Binding a bacterial DUF1476 domain-containing protein with a minibinder

The surface our binder covers is mostly helical, with small and nonpolar side chains lying among charged ones. It belongs to a bacterial DUF1476 domain-containing protein, and the 80-residue minibinder meets it with two helices and the loop between them.

Target sequence: MSSFNDRKDAFENKFAHDEGLRFRVEARTCKLFGLWVAEQLGLNGADATTYAGEVVAANLEEAGFDDVKRKVRPDIDAKGLDISDHMLDTMLDQFAQTAKEQIMAE

Starting binder sequence: SLEEKLEELAREIELIRELFRELFEFLLKDFGETMAKQAGRGEDPEKVAEAYEKIAERIGEKARKMFDRLVEEAVRRHFQ

Structure prediction before any mutation:
């Protein structure tokens, strides 16, 4: 009985850990992506990091990156930058892999 | 029973609260480390602090909205 309860608690803690890990990887992905977009927009330092914070905030509403892409598109277009949606998806995929590696090493 | 449903709901709300507290703490720490590097590279500390506060406010606002939505869904699942 106590052994079963101990195993049940460990199982539930593992699921909570895995969900938190997923959210942390997504958040880091959006931060890295937002910093990259900020660089393309000519931002640096605290201004670039503030922009990345807005990108992370946009991601918090729904799973996936549609809100993130919708957030950055007007800024990119206003600067006249030729960055396609396919390029945005490519960069998000690359940053997602980088974020996963970083979070797993921490 | 109603008591069992209320206990299950309370447990779920506490799990949701704990998840969002940990997410918010992670994000503030992660951006805080980035801001510390900027200050160490000579960027104006007041500008860095203002950026950090703006980030924390915006992330907190969105996290709170998401938390409220998940709690509302949990209530609906247990009581319609």
């Amino acid at each position: 009985m106590s052994s079963f309860n101990d195993r049940k608690d460990a199982f539930e803690n593992k699921f909570a850990h895995d969900e938190g890990l997923r959210f942390r990887v997504e958040a880091r992905t959006c931060k890295l992506f937002g910093l990259w977009v900020a660089e393309q927009l000519g931002l640096n330092g605290a201004d670039a990091t503030t922009y990345a914070g807005e990108v992370v905030a946009a991601n918090l509403e729904e799973a996936g990156f549609d809100d993130v892409k919708r957030k950055v598109r007007p800024d990119i277009d206003a600067k006249g930058l030729d960055i396609s949606d396919h390029m945005l998806d490519t960069m998000l995929d690359q940053f997602a892999q980088t974020a996963k590696e970083q979070i797993m090493a921490e | 029973s109603l008591e069992e449903k209320l206990e299950e709901l309370a447990r779920e709300i506490e799990l949701i609260r704990e998840l969002f507290r940990e997410l918010f703490e992670f994000l503030l720490k992660d951006f805080g480390e980035t801001m510390a590097k900027q200050a160490g590279r000579g960027e104006d500390p007041e500008k860095v602090a203002e950026a950090y506060e703006k980030i924390a406010e915006r992330i907190g606002e969105k996290a709170r909205k998401m938390f409220d939505r998940l709690v509302e869904e949990a209530v609906r699942r247990h009581f319609q």

Every structure and every effect on binding described here is a computed prediction, and none is a measurement. Each candidate is made by editing the working design, the best binder so far, and is then compared with it.

1. Q: Glu18, in the binder's first helix, has no lasting contact with the target. Can the E18R variant out-bind the starting design? A: Yes, it is predicted to, and it becomes the working design. Arg18 forms a hydrogen bond with target Asn13. The edit also replaces a negative charge with a positive one near target Glu12, so either the bond or the charge could account for the gain.

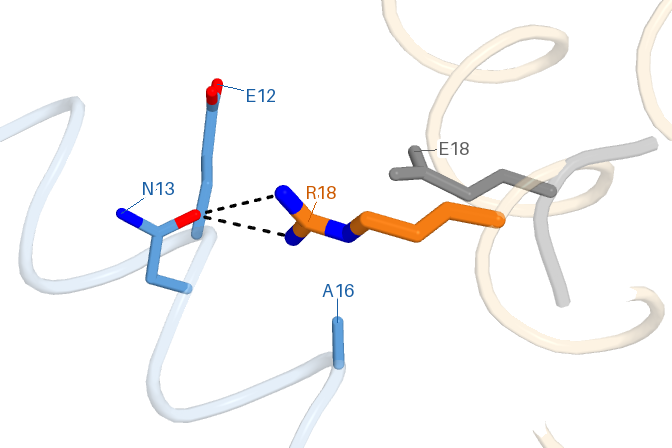
E18R, with the old side chain in gray, the new one in orange, and target Glu12, Asn13 and Ala16 in blue. Only one of the repeated predictions is pictured each time, with dashes for its possible hydrogen bonds; the text counts only contacts that most of the models share.

2. Q: Further along that helix, binder Met35 rests against target Thr49. Would the binder bind better or worse after M35L? A: Better, by prediction, and the edit is kept. Leu35 touches target Ala46 as well as Thr49, and binder Gln38 gains a hydrogen bond to the Ala46 backbone, although binder Thr34 and Lys47 lose some packing. The branched, less flexible leucine probably fits this shallow spot more snugly.

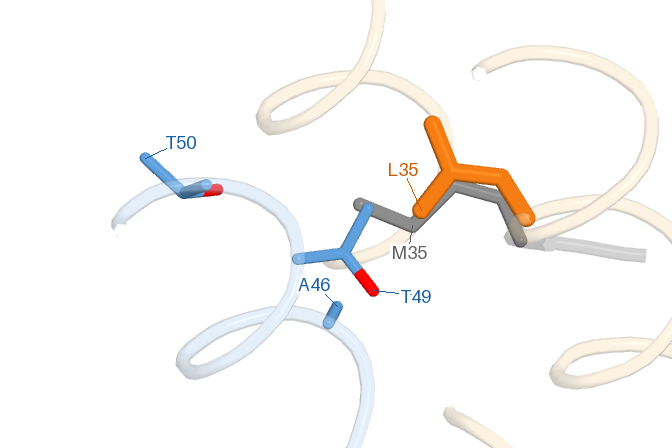
M35L beside target Ala46, Thr49 and Thr50.

3. Q: Return to binder Arg18 and its hydrogen bond with target Asn13. Does R18K improve binding? A: No, the computed effect is roughly neutral, so arginine stays. Lysine only grazes Asn13 yet does about as well. This suggests that the earlier gain owes more to removing the glutamate, or adding a positive charge, than to the hydrogen bond.

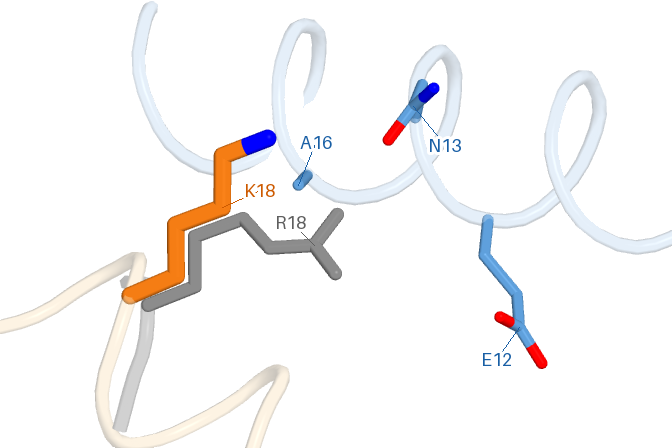
R18K with target Glu12, Asn13 and Ala16.

4. Q: Phe26, in the binder's first helix, lies against target Arg24 and Ile103. Could you say whether F26I is favourable for binding? A: It is predicted to be neither favourable nor harmful, and Phe26 remains. Isoleucine reaches only Arg24, while other contacts along the helix come and go. The aromatic ring's reach to target Ile103 appears to be dispensable.

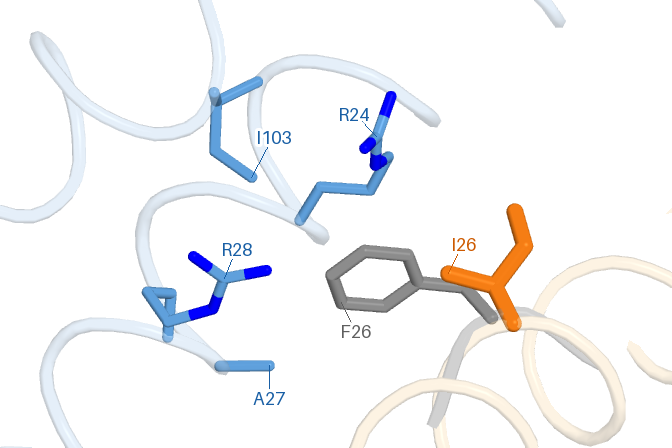
F26I with target Arg24, Ala27, Arg28 and Ile103.

5. Q: Binder Leu27 touches target Ala27 and Val56, while Met66, in the binder's second helix, touches target Phe23. Can L27I/M66R out-bind the working design? A: Yes, in the prediction it can, and both edits carry forward. Ile27 keeps the old partners and adds target Leu60. Arg66 hydrogen-bonds to the Leu60 backbone and meets target Glu62, and binder Ile59 settles against target Val56 and Ala57. Closer nonpolar packing and a positive charge near an acidic loop are both plausible reasons, but we cannot divide the credit.

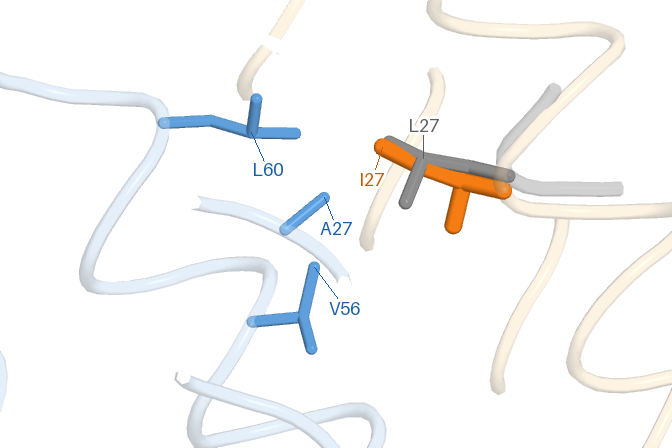
L27I with target Ala27, Val56 and Leu60.

6. Q: Binder Leu35 covers target Ala46 and Thr49, and Ile59, in the binder's second helix, covers target Val56, Ala57 and Leu60. Would binding be better or worse after L35S/I59L? A: Far worse, according to the prediction, and neither edit is kept. Leu59 retains the same partners, but Ser35 has no stable contact, and binder Gln38 and Glu43 lose their hydrogen bonds to the backbone of target Ala46. The small polar serine is the likelier culprit, though the paired edits leave that unproven.

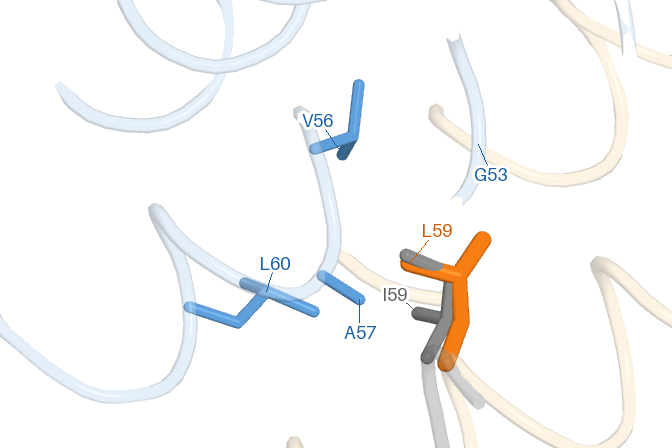
I59L with target Gly53, Val56, Ala57 and Leu60.

7. Q: Gln38, late in the binder's first helix, hydrogen-bonds to target Thr49 and the backbone of Gly45 and Ala46. Lys62, in its second helix, touches target Ala57 and Leu60 and forms a salt bridge with Glu61. Does Q38D/K62A improve binding? A: No, it is modelled as roughly neutral, and the working design stands. Asp38 still touches Gly45 and bonds to Thr49, and Ala62 still touches Ala57 and Leu60. The backbone bonds and salt bridge disappear, so either they are worth little or the two edits offset each other.

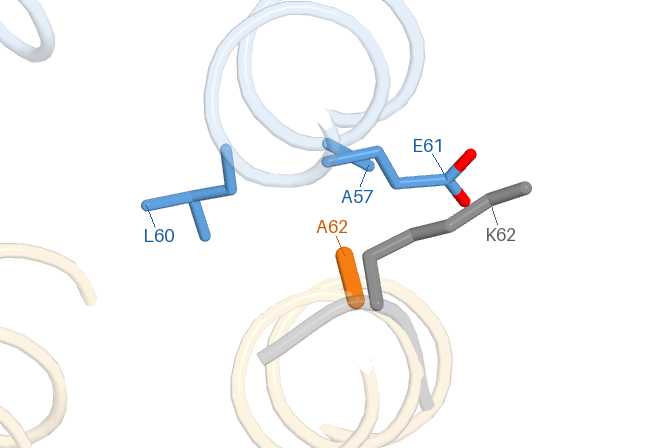
K62A with target Ala57, Leu60 and Glu61.

8. Q: Arg11, early in the binder's first helix, forms a salt bridge with target Glu12 but also lies against the positive target Lys8. Is R11N a favourable change? A: Its predicted effect is neutral, so Arg11 stays. Asparagine makes no persistent contact with the target. An attraction and a repulsion are removed together, and they may roughly cancel.

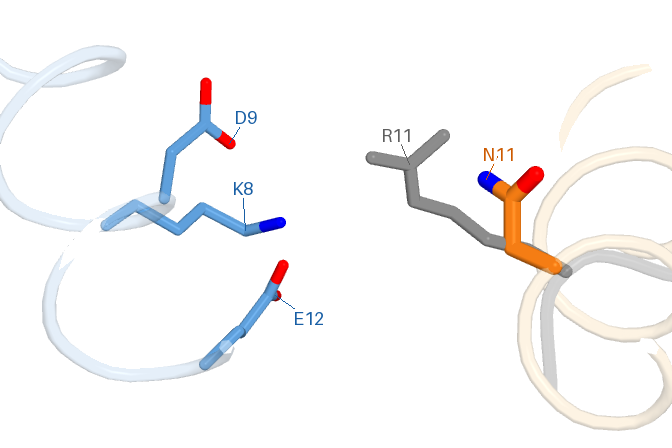
R11N with target Lys8, Asp9 and Glu12.

9. Q: Phe31, in the binder's first helix, sits among target Lys31, Thr49, Ala52, Gly53 and Val56. Can F31Q out-bind the working design? A: No, its predicted binding falls short, and the edit is dropped. Glutamine keeps only the contact with target Lys31, and binder Asp30 and Gln38 lose hydrogen bonds. The target's small alanine and glycine probably leave a hollow that a broad nonpolar ring fills better than a polar amide.

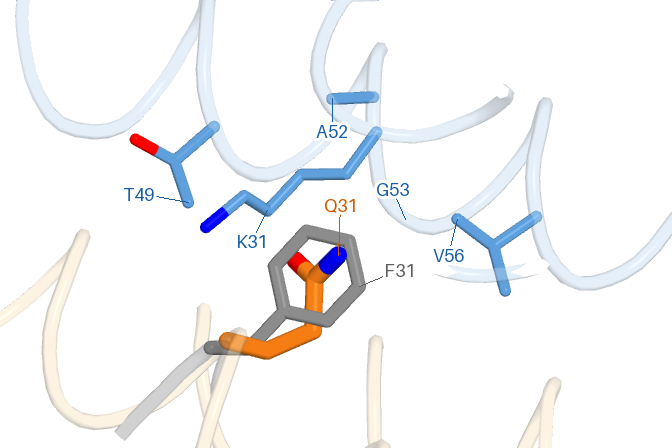
F31Q with target Lys31, Thr49, Ala52, Gly53 and Val56.

10. Q: Phe20, in the binder's first helix, touches target Phe23, and binder Lys62 still meets target Ala57, Leu60 and Glu61. Would the binder do better or worse after F20N/K62A? A: Better, the prediction says, and both edits join the working design. Asn20 has no regular target contact, while Ala62 keeps the lysine's partners without the salt bridge. Binder Leu15, Leu23 and Lys65 gain contacts with target Phe15, Leu60 and Glu61 respectively, though some others are lost, including binder Arg66's hydrogen bond. Smaller side chains may let the helices seat differently. Since K62A also appears in a tied candidate and is not tested alone, neither edit can claim the gain.

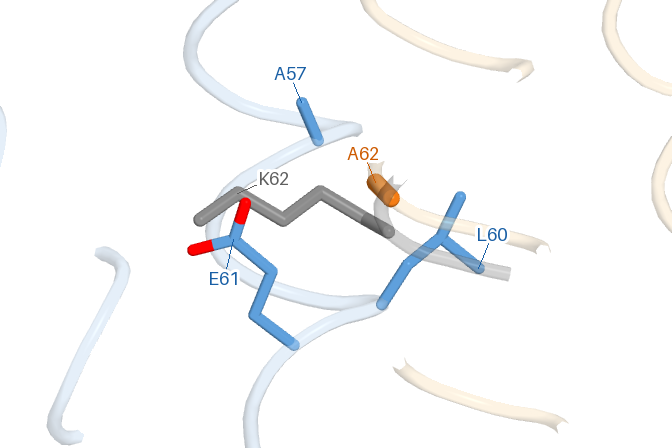
K62A beside target Ala57, Leu60 and Glu61.

11. Q: Asp30, in the binder's first helix, forms salt bridges with target Arg28 and Lys31. Arg69, in its second helix, hydrogen-bonds to the backbone of target Leu60 and Glu61. Does D30W/R69K improve binding? A: No, it makes predicted binding far worse, and both edits are discarded. Trp30 lies against target Ala27, Arg28 and Lys31 but cannot pair with their charges, and Lys69 keeps only the bond to Glu61. Losing the salt bridges is the likely main cost, though the edit at binder position 69 may contribute.

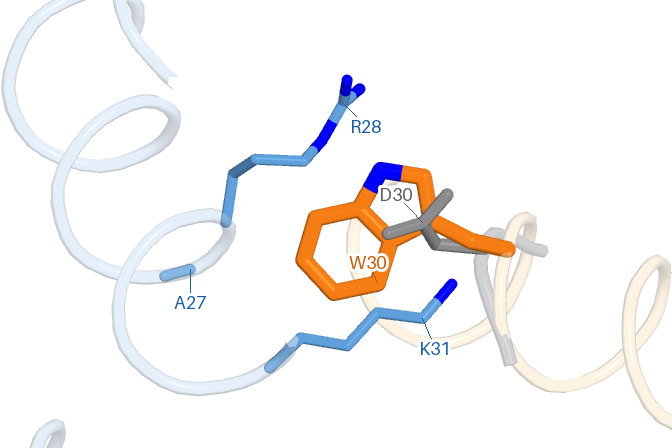
D30W with target Ala27, Arg28 and Lys31.

12. Q: Leu23, in the binder's first helix, nestles against target Phe23, Arg24 and Leu60. Would you call L23D favourable for binding? A: No, it is computed to be strongly unfavourable, so Leu23 stays. Aspartate holds no contact, the binder shifts on the target, and binder Leu15, Leu19 and Ile27 all lose packing. Burying a charge against phenylalanine and leucine means stripping away its water, a cost the nearby arginine apparently cannot repay.

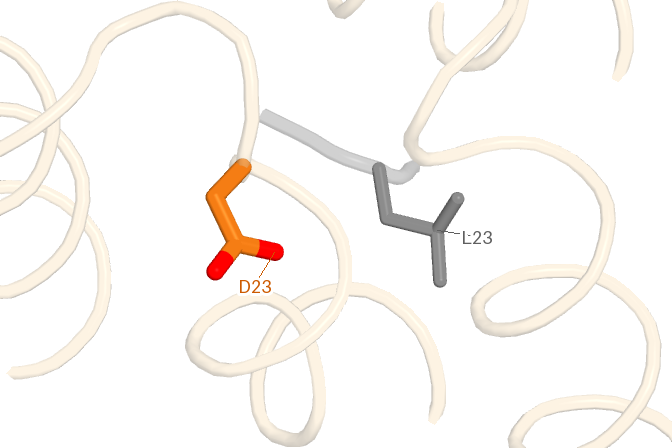
L23D, with the old binder laid onto the new pose and no target residue near enough to draw.

13. Q: Binder Arg66, in the second helix, now simply leans on target Leu60. Can R66F out-bind the working design? A: No, it is predicted to fall far short, and Arg66 is retained. The variant cannot be placed reliably on the target, so we have no new contacts to explain the result. A nonpolar neighbour is evidently no guarantee that an aromatic ring will suit.

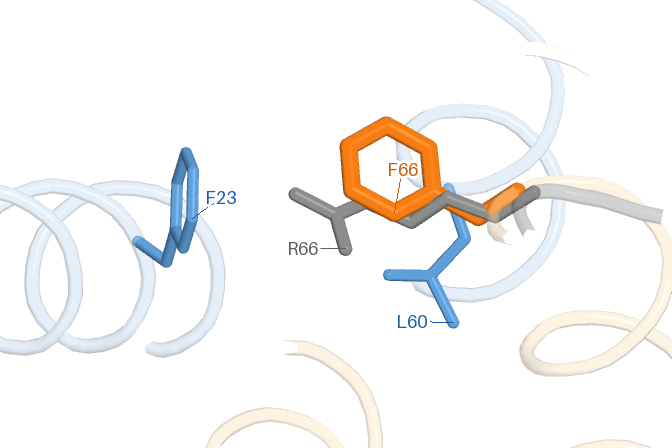
R66F, with the variant laid onto the earlier design's pose, beside target Phe23 and Leu60.

14. Q: Leu28, in the binder's first helix, makes no consistent contact with the target. Would binding be better or worse after L28M? A: Neither, it is expected to be similar, and Leu28 remains. Methionine also stays clear of the target, although binder Lys54 and Arg66 pick up contacts with target Thr50 and Phe23 respectively. Exchanging similar nonpolar residues outside the interface probably changes little.

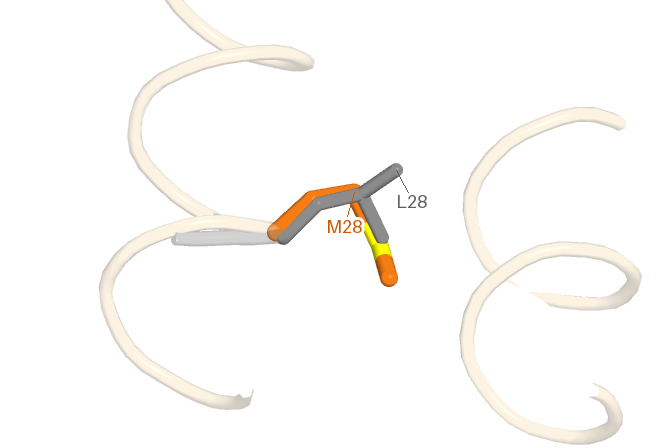
L28M, with no target residue near enough to draw.

15. Q: Binder Gln38 still hydrogen-bonds to target Thr49 and the backbone of Gly45 and Ala46. Does Q38I improve binding? A: No, the prediction is roughly neutral, and we keep glutamine. Isoleucine touches Gly45 and makes none of those bonds. Together with the tied candidate containing Q38D, this suggests that they offer little over the bonds these groups could make with water.

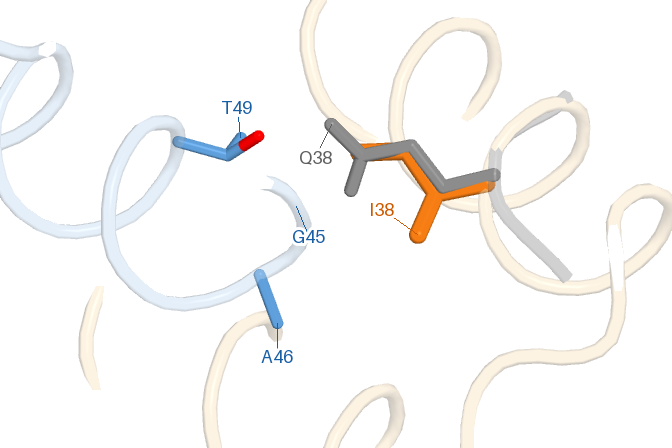
Q38I with target Gly45, Ala46 and Thr49.

16. Q: Arg58, in the binder's second helix, touches target Ala57 and forms salt bridges with target Glu54 and Glu61. Could you say whether R58L is favourable? A: It is predicted to be neither favourable nor harmful, so Arg58 stays. Leucine touches only Glu54, and binder Ala62 loses its contact with Glu61. These salt bridges may be exposed enough for water to weaken their contribution.

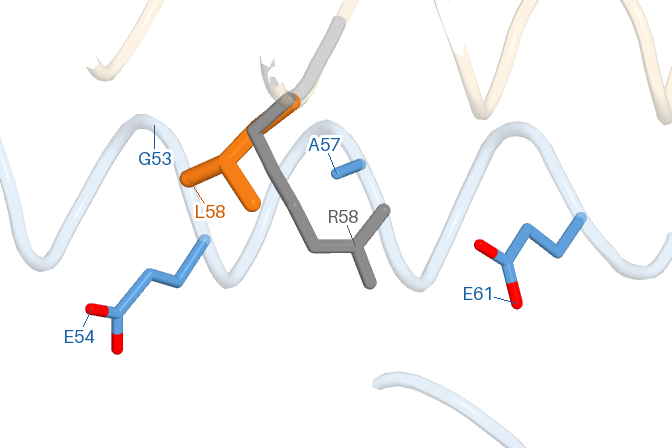
R58L with target Gly53, Glu54, Ala57 and Glu61.

17. Q: Thr34, in the binder's first helix, rests against target Lys31 and hydrogen-bonds to it. Can T34Q out-bind the working design? A: No, the two tie in predicted binding, and Thr34 is kept. Glutamine meets target Thr49 instead, while binder Asp30 and Gln38 lose backbone hydrogen bonds and binder Leu15 leaves target Phe15. The contacts do not clearly explain why these losses cost so little.

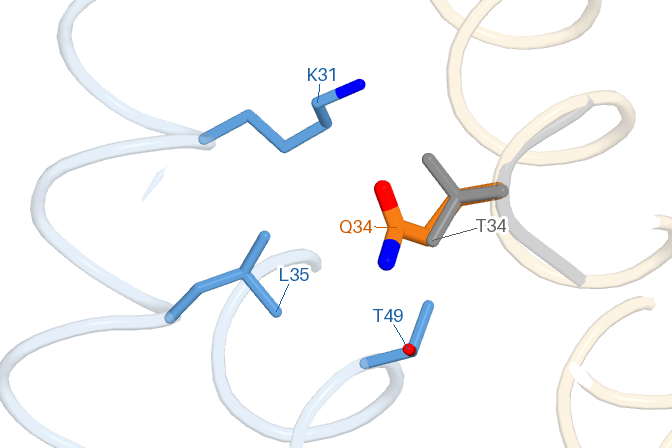
T34Q with target Lys31, Leu35 and Thr49.

The best design overall is candidate 10, which carries E18R/F20N/L27I/M35L/K62A/M66R. It is predicted to bind far better than the start, and its interface is modelled with confidence.

Final binder sequence: SLEEKLEELAREIELIRRLNRELFEFILKDFGETLAKQAGRGEDPEKVAEAYEKIAERIGEAARKRFDRLVEEAVRRHFQ

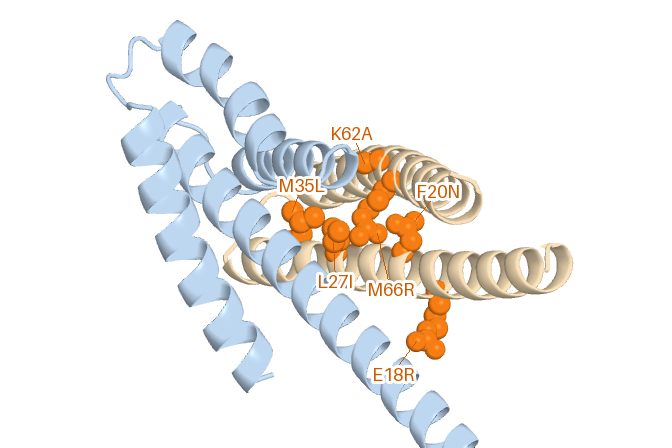
The whole final complex, with the target in pale blue, the binder in pale orange and the side chains that differ from the start as orange spheres.

So what does this target want from a binder? The predictions favour a nonpolar core: binder Leu23 against target Phe23 and Leu60, and the ring of binder Phe31 over target Ala52, Gly53 and Val56. They prefer leucine at binder position 35, against target Ala46 and Thr49. With less certainty, because the evidence comes from paired edits, they favour branched nonpolar residues at binder positions 27 and 59, around target Val56 and Leu60, and small residues at binder positions 20 and 62.

Around that core, the predictions favour arginine or lysine over glutamate at binder position 18. They also support, again with help from paired edits, keeping binder Asp30 opposite target Arg28 and Lys31, and binder Arg66 and Arg69 near target Leu60 and Glu61. Binder positions 11, 26, 28, 34, 38 and 58 tolerate the replacements tried, so a visible hydrogen bond or salt bridge need not be an important one. The changes to avoid in the binder are a negative charge at 23, a polar side chain at 31, phenylalanine at 66 and, probably, a small polar residue at 35 or a bulky neutral one at 30.